Designing a minibinder against a DUF7660 protein

The starting design is a minibinder of 83 residues, set against a DUF7660 domain-containing protein from Streptomycetaceae.

Target sequence: MESVSSPIDAALAVSSLEELVAYLADLSEKARRGVVPVENPNTPDFIEASSAWLEGIDAFLRHHTGEAVPQVPKWSTIALIFSAGLVYE

Starting binder sequence: MARRRRRTPAGRERRKAIRREYRPRARPLLALARAAGLGEEASRIIDEEYAEVREVPDEELDDREMIRIAVRYIARLRRLVAQ

Predicted starting complex, target first:
């Protein structure tokens, strides 16, 4: 039967440009419909929240993937930033 | 069971304003920690500061206390990079 993916697991599964495009399109639709909470609704606040979330990315990635921050960002990291920027306070 | 914390838009903005003032001071220390292979420890310190500030109830929100927390966490980062 169906496994339950967390929002983090869904972002971590993004592994290609095409998957990232689909992920962001889906995230935008969910945010517009109110299915995903949006705590940072304006662009400057979203960018600021993304920057603040990135300050903690080392511990985040170690905890969730067991890996260090790679030199070149993975597609999944980009997906995570967009999701985190919507809600990170 | 546990005391429920209520968040208001004004409270959220006050927390952001304090963090906006102190994040620039933490940023170079985080960079030094990462260069020394201590990025995870520095990130954890930042996450702990965020969590502690988040847990201050809006009715008890005191700019002095929020600033005291931020300053303490910067000092922790400074000690981390000095080891």
């Amino acid at each position: 039967m169906e496994s339950v993916s967390s929002p983090i697991d869904a972002a971590l599964a993004v592994s290609s440009l095409e998957e990232l495009v689909a992920y962001l399109a889906d995230l935008s639709e969910k945010a517009r419909r109110g299915v995903v909470p949006v705590e940072n609704p304006n662009t400057p606040d979203f960018i600021e929240a993304s920057s603040a979330w990135l300050e903690g990315i080392d511990a985040f990635l170690r905890h969730h993937t067991g890996e260090a921050v790679p030199q070149v960002p993975k597609w999944s990291t980009i997906a995570l930033i967009f999701s985190a920027g919507l809600v990170y306070e | 069971m546990a005391r429920r914390r209520r968040r208001t838009p004004a409270g959220r903005e006050r927390r952001k304003a304090i963090r906006r003032e102190y994040r620039p001071r933490a940023r170079p220390l985080l960079a030094l920690a990462r260069a020394a292979g201590l990025g995870e420890e520095a990130s954890r310190i930042i996450d702990e500061e965020y969590a502690e500030v988040r847990e201050v109830p809006d009715e008890e929100l005191d700019d002095r206390e929020m600033i005291r927390i931020a300053v303490r966490y910067i000092a922790r980062l400074r000690r981390l990079v000095a080891q």

The binder presents its first two helices to a largely acidic surface. Along helix 1, binder residues Arg12, Lys16, Arg20, Arg23 and Arg34 form salt bridges with the target's Glu39, Asp45, Glu48, Glu55 and Asp58, respectively. From helix 2, Glu40 pairs with target Arg62, Ser43 lies against target Gly56, Asp58 and Ala59, Ile46 meets target Glu55, and Tyr50 rests on target Tyr88.

Every structure here, and every gain, loss or lack of change in binding, is computed rather than measured. Each variant is made from the best design so far, called the reference, and compared with it.

1. What happens when p.Arg64Ala removes a long, charged side chain from binder helix 3? The edit is predicted to strengthen binding. Neither arginine nor alanine keeps up a contact with the target here, and elsewhere binder Ser43 loses a hydrogen bond to the backbone of target Asp58, so the contacts do not explain the gain. Ala64 is carried forward, and this variant becomes the reference.

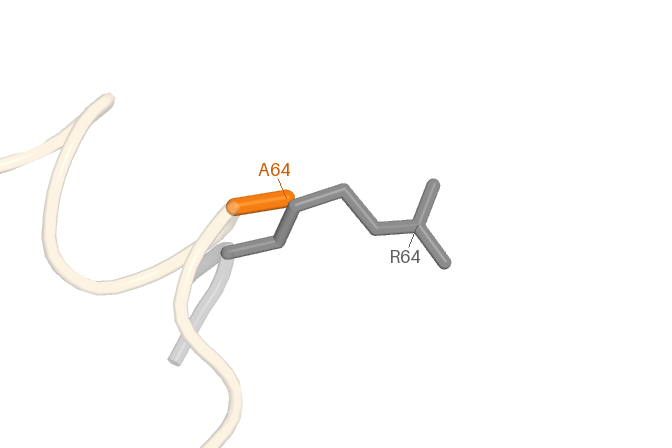
The site of p.Arg64Ala has the old side chain in gray and the new one in orange, with no target residue (blue in these close-ups) near enough to draw. Dashes in these pictures mark polar contacts in a single prediction; the description keeps to bonds found in a majority of the models.

2. How does the binder respond to p.Arg12Thr, near the start of helix 1? Predicted binding is weaker. In the reference, the arginine lies along target Glu39 and forms hydrogen bonds with its backbone and with target Asn40. Threonine only grazes target Glu89. It can also form hydrogen bonds, but is probably too short to reach the same loop. Arg12 stays.

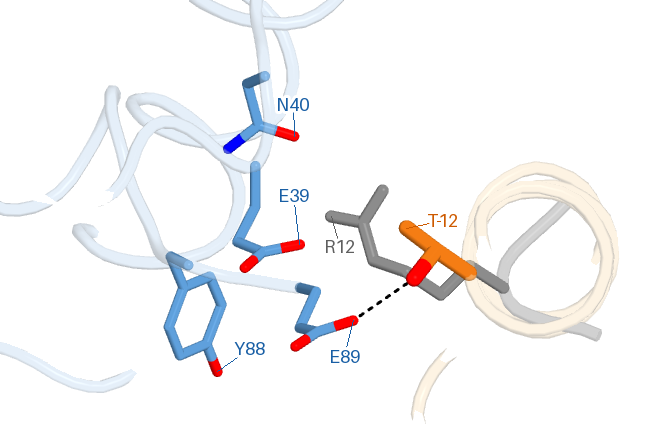
The edit p.Arg12Thr is shown with target Glu39, Asn40, Tyr88 and Glu89.

3. What comes of trading an aromatic ring for a positive charge in helix 2, with p.Tyr50Arg? This trade is predicted to strengthen binding. The tyrosine simply rests against target Tyr88. Arginine keeps that contact and adds a hydrogen bond to the same residue, settles against target Ala52 with a hydrogen bond to its backbone, and forms a salt bridge with target Glu55. The likely advantage is that arginine offers both a long stem for packing and a charged tip suited to the oxygen atoms nearby. The new reference carries Ala64 and Arg50.

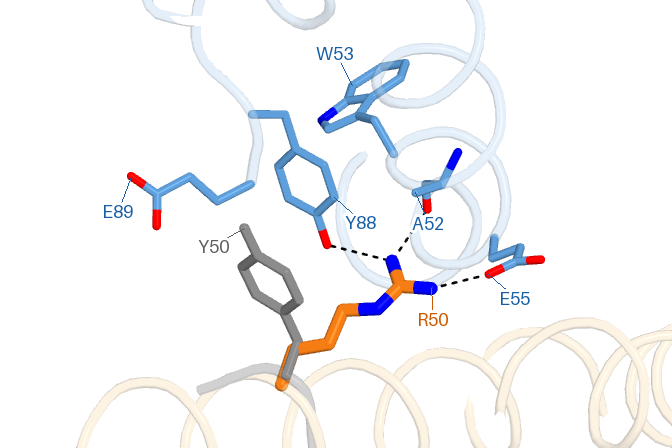
Target Ala52, Trp53, Glu55, Tyr88 and Glu89 appear around p.Tyr50Arg.

4. Back on helix 3, what does p.Arg72Ala do? It is predicted to weaken binding. Position 72 has no lasting contact with the target in either form. Other contacts shift in both directions: binder Lys16 gains a hydrogen bond to target Asn40, for example, while binder Arg19 leaves target Ala52. These shifts give no clear explanation, and the reference keeps Arg72.

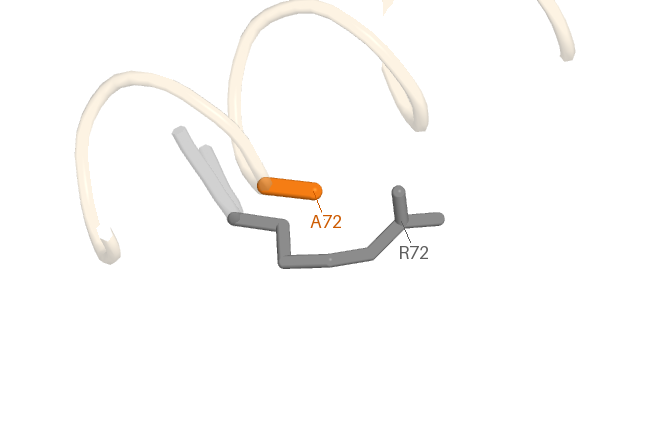
The site of p.Arg72Ala is shown, with no target residue close enough to include.

5. Suppose p.Arg50Pro puts a proline into helix 2: what follows? Predicted binding is much weaker. The arginine's salt bridge to target Glu55 and its hydrogen bonds to target Tyr88 and the Ala52 backbone disappear, leaving only a glancing touch on Tyr88. Proline also lacks the backbone amide hydrogen that a helix uses, so it may disturb helix 2 itself. Arg50 is retained.

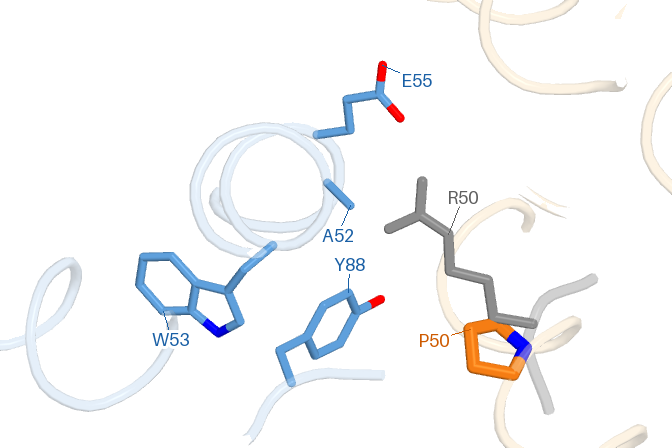
The edit p.Arg50Pro is seen beside target Ala52, Trp53, Glu55 and Tyr88.

6. Does it matter if p.Met66Val places a shorter, branched side chain in helix 3? Predicted binding is about the same. Neither residue engages the target steadily. Elsewhere, binder Arg19 and Arg23 gain salt bridges to target Glu48, while binder Arg12 loses its links to target Asn40 and Glu89, changes that may offset each other. The reference is unchanged.

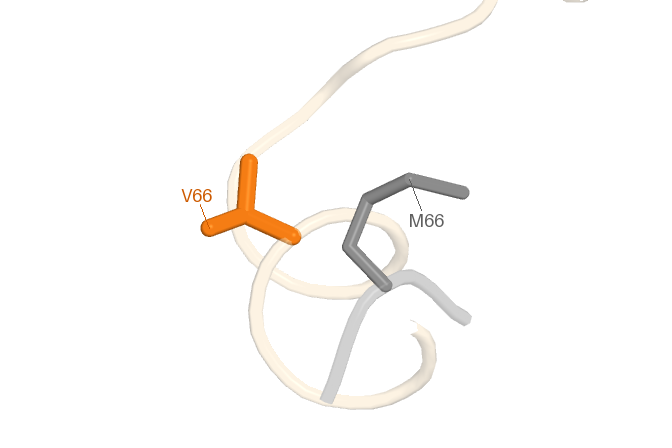
This view of p.Met66Val has no target residue within drawing range.

7. What is the effect of a larger hydrophobic side chain in helix 1, as in p.Leu30Phe? The edit is predicted to weaken binding. Both leucine and phenylalanine lie against target Glu55, so the ring finds no new partner. Among the changes around it, binder Arg34 loses its hydrogen bond to the backbone of target Leu54, and binder Ser43 loses its bond to target Asp58. The extra bulk may nudge these neighbors out of position. Leu30 remains.

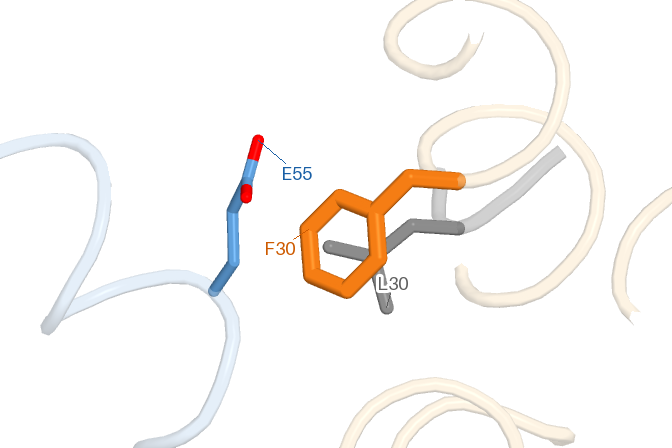
Target Glu55 is drawn next to p.Leu30Phe.

8. How does p.Ser43Tyr fare, keeping a hydroxyl in helix 2 but mounting it on a ring? Predicted binding is far weaker. Serine fits closely against target Gly56, Asp58 and Ala59, with hydrogen bonds to Asp58 and the backbone of target Glu55. With tyrosine, the binder cannot be placed reliably on the target, so its contacts are unknown. A reasonable inference is that this close approach leaves no room for a ring. Ser43 is kept.

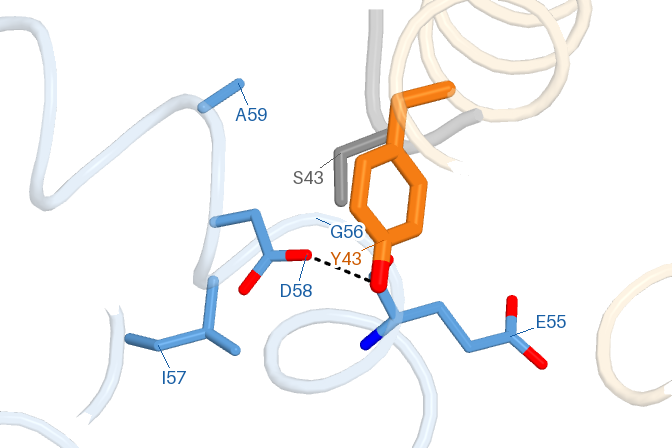
The edit p.Ser43Tyr appears with target Glu55, Gly56, Ile57, Asp58 and Ala59.

9. And if p.Gly39His adds a side chain where helix 2 has none? The addition is predicted to weaken binding greatly. Glycine only brushes target Asp58, whereas histidine presses against it. Meanwhile binder Arg34 loses its hydrogen bond to the target Leu54 backbone, and binder Ser43 switches its backbone partners from target Glu55 to Gly56 and Ala59. Histidine may act as a wedge, making its own contact at the expense of the surrounding fit. The reference keeps Gly39.

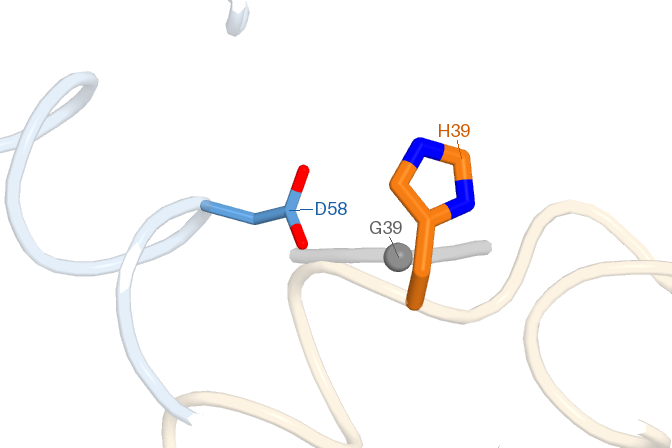
Target Asp58 is shown alongside p.Gly39His.

10. What does p.Ile46Thr do by making a branched residue of helix 2 smaller and more polar? Binding is predicted to be much weaker. Isoleucine leans on target Glu55, while the threonine variant yields no trustworthy arrangement of the complex. Even glutamate has a nonpolar stem, and isoleucine may be needed to cover it or to support the binder's own helices, though neither idea can be checked without a dependable structure. Ile46 stays.

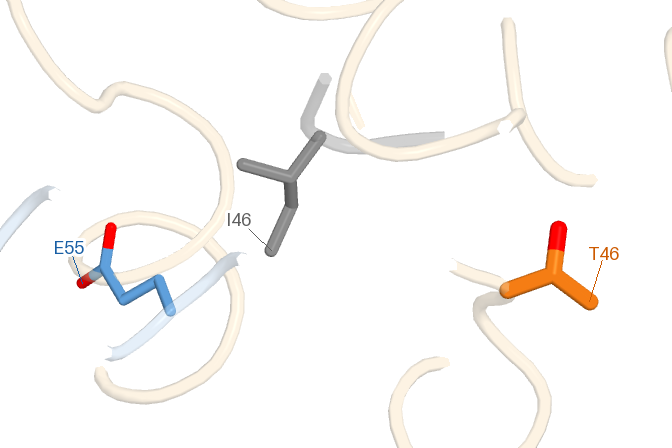
The p.Ile46Thr variant is laid onto the reference's pose, with target Glu55 drawn.

11. Which way does binding move with p.Lys16Tyr in helix 1? It is predicted to weaken. Lysine forms a salt bridge with target Asp45, and tyrosine gives this up to lie against target Glu48. Binder Arg12 also loses contacts with target Asn40 and Glu89, although binder Arg19 and Arg23 gain salt bridges to Glu48. A positive charge seems to suit this acidic spot better than a ring does, and Lys16 is retained.

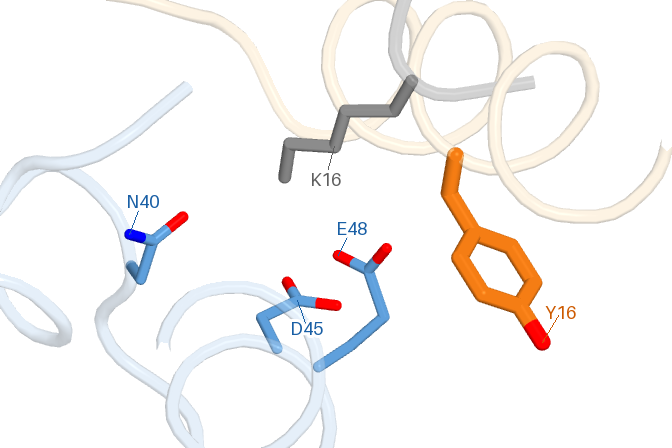
The edit p.Lys16Tyr is pictured with target Asn40, Asp45 and Glu48.

12. What happens when p.Arg23Asp reverses a charge midway along helix 1? The reversal is predicted to weaken binding sharply. Arginine stretches across target Ser51, Ala52 and Glu55, forming a hydrogen bond with Ser51 and a salt bridge with Glu55. Aspartate loses all of this and puts a negative charge near Glu55, probably turning attraction into repulsion. Binder Arg27 picks up a salt bridge to Glu55, apparently without making up the loss. Arg23 remains.

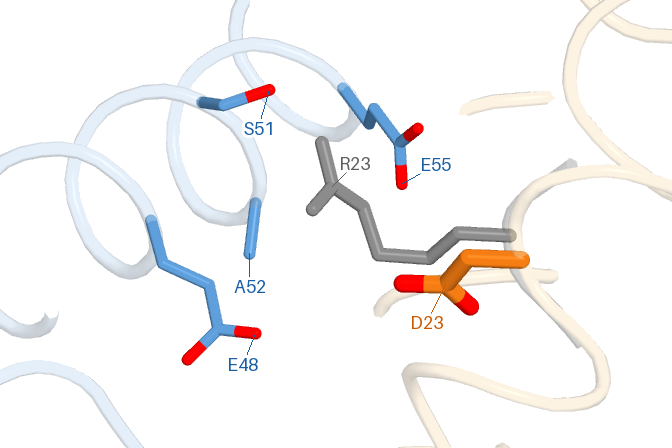
Target Glu48, Ser51, Ala52 and Glu55 are drawn around p.Arg23Asp.

13. How does a long but uncharged side chain serve late in helix 1, with p.Arg34Met? Predicted binding is far weaker. Arginine forms a salt bridge with target Asp58 and a hydrogen bond to the backbone of target Leu54. Methionine can make neither and finds no stable contact, which suggests that length is of little use here without a polar tip. The edit is dropped.

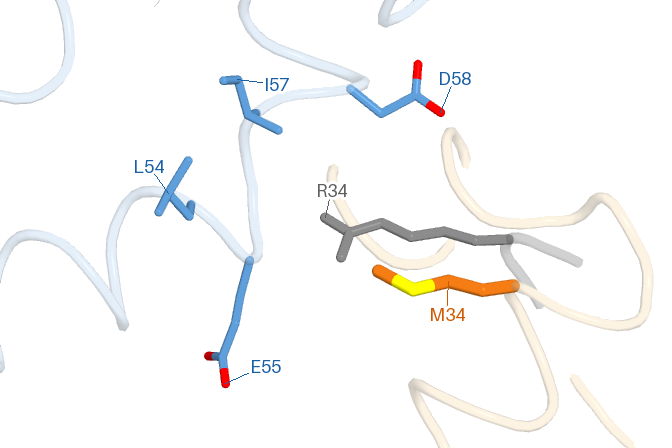
The edit p.Arg34Met is shown with target Leu54, Glu55, Ile57 and Asp58.

14. What if the same position keeps its charge, through p.Arg34Lys? This too is predicted to weaken binding greatly. Lysine preserves the salt bridge to target Asp58, but its backbone hydrogen bond goes to target Glu55 in place of Leu54. Farther along the helix, binder Arg19 and Arg23 lose their packing against target Ala52 and Ser51, respectively. The reach and flat, branched tip of arginine may matter as well as its charge, although these modest shifts only partly explain so large a loss. Arg34 stays.

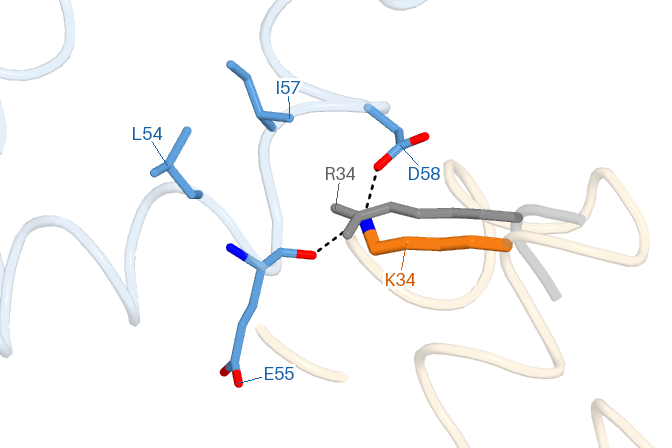
Target Leu54, Glu55, Ile57 and Asp58 accompany p.Arg34Lys.

15. What does a neutral aromatic residue offer in the middle of helix 1, with p.Arg23Tyr? Predicted binding is much weaker. Tyrosine holds no steady contact where arginine engages target Ser51, Ala52 and Glu55, and binder Arg27 again pairs with Glu55. Since tyrosine brings no negative charge, repulsion cannot account for both results at this position. The loss of arginine's own contacts is the likelier common cause, and the reference stands.

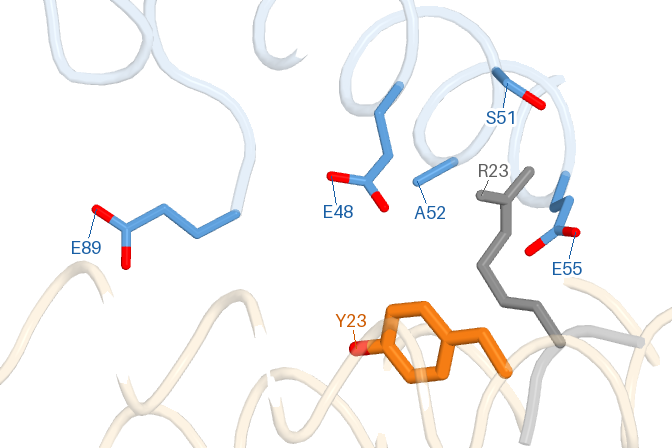
The edit p.Arg23Tyr is seen with target Glu48, Ser51, Ala52, Glu55 and Glu89.

16. How does the binder fare with a short polar amide, introduced by p.Arg34Asn? The edit is predicted to weaken binding by a wide margin. Arginine's links to target Asp58 and the Leu54 backbone vanish, and asparagine makes no lasting contact in their place. Taken with methionine and lysine, this suggests that the position needs reach, charge and hydrogen-bond geometry together. Arg34 is kept.

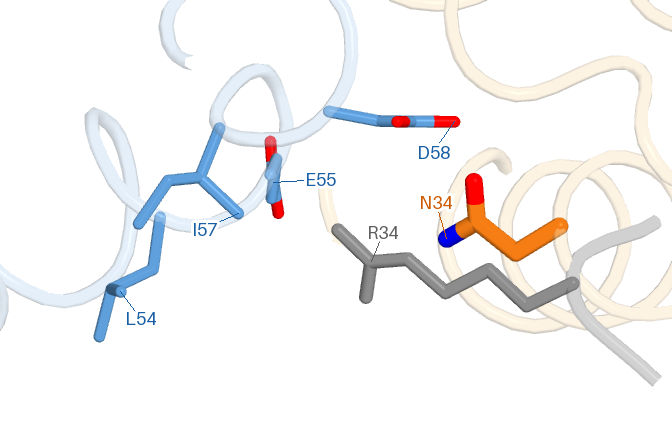
The view of p.Arg34Asn includes target Leu54, Glu55, Ile57 and Asp58.

17. What follows when p.Glu40Val replaces an acid in helix 2 with a small hydrophobic residue? Predicted binding is essentially unchanged. Glutamate lies against target Asp58 and Arg62 and forms a salt bridge with the latter. Valine loses the bridge but still touches both residues and adds target Ala59, so the new packing may compensate. The edit is not carried forward.

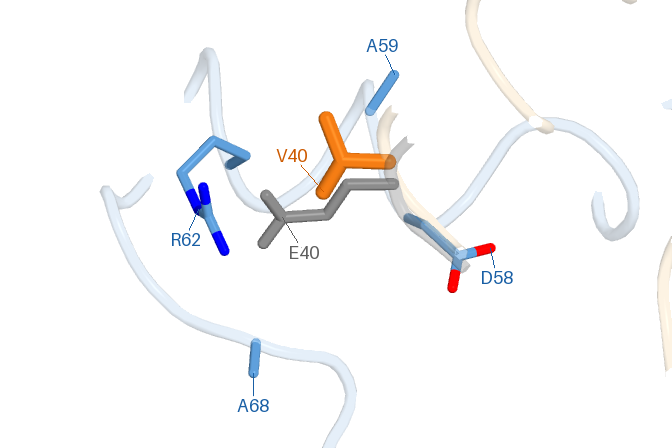
Target Asp58, Ala59, Arg62 and Ala68 are drawn with p.Glu40Val.

The best design overall is the third variant, which carries p.Arg64Ala and p.Tyr50Arg. Its predicted binding is stronger than that of the starting design, and its interface is modelled with confidence.

Final binder sequence: MARRRRRTPAGRERRKAIRREYRPRARPLLALARAAGLGEEASRIIDEERAEVREVPDEELDDAEMIRIAVRYIARLRRLVAQ

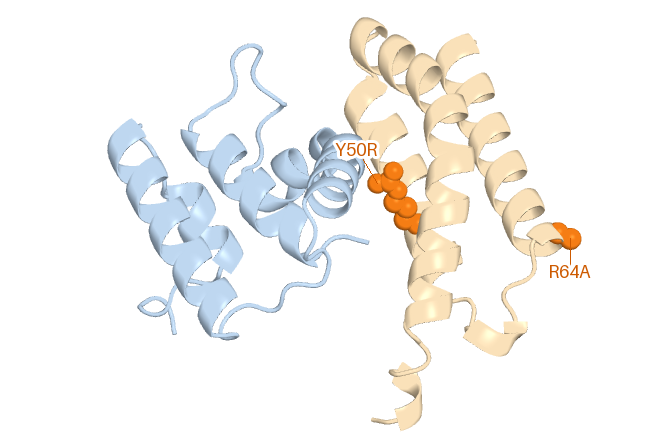
The whole final complex has the target in pale blue and the binder in pale orange, with the changed side chains, Ala64 and Arg50, as orange spheres.

What, then, does this target want from a binder? The predictions favor long, positively charged side chains that reach its acidic residues and also form hydrogen bonds nearby. Binder Arg23 and Arg50 converge on target Glu55, with Arg50 also engaging target Ala52 and Tyr88. Binder Arg34 holds target Asp58 and the Leu54 backbone, a role that even lysine does not fill. Binder Arg12 and Lys16 extend the interface to target Glu39, Asn40 and Asp45, and the replacements tried there carry a smaller predicted cost.

Where the binder passes close to target residues 55 to 59, the predictions favor a snug fit: small Gly39 and Ser43, with aliphatic Leu30 and Ile46. Binder position 40 accepts either glutamate or valine. Away from the interface, alanine is favored at binder position 64 and arginine at 72, for reasons the contacts do not reveal. The changes to avoid, by these predictions, are added bulk at binder positions 30, 39 and 43, a smaller polar residue at 46, proline at 50, and the replacement of arginine at 23 or 34.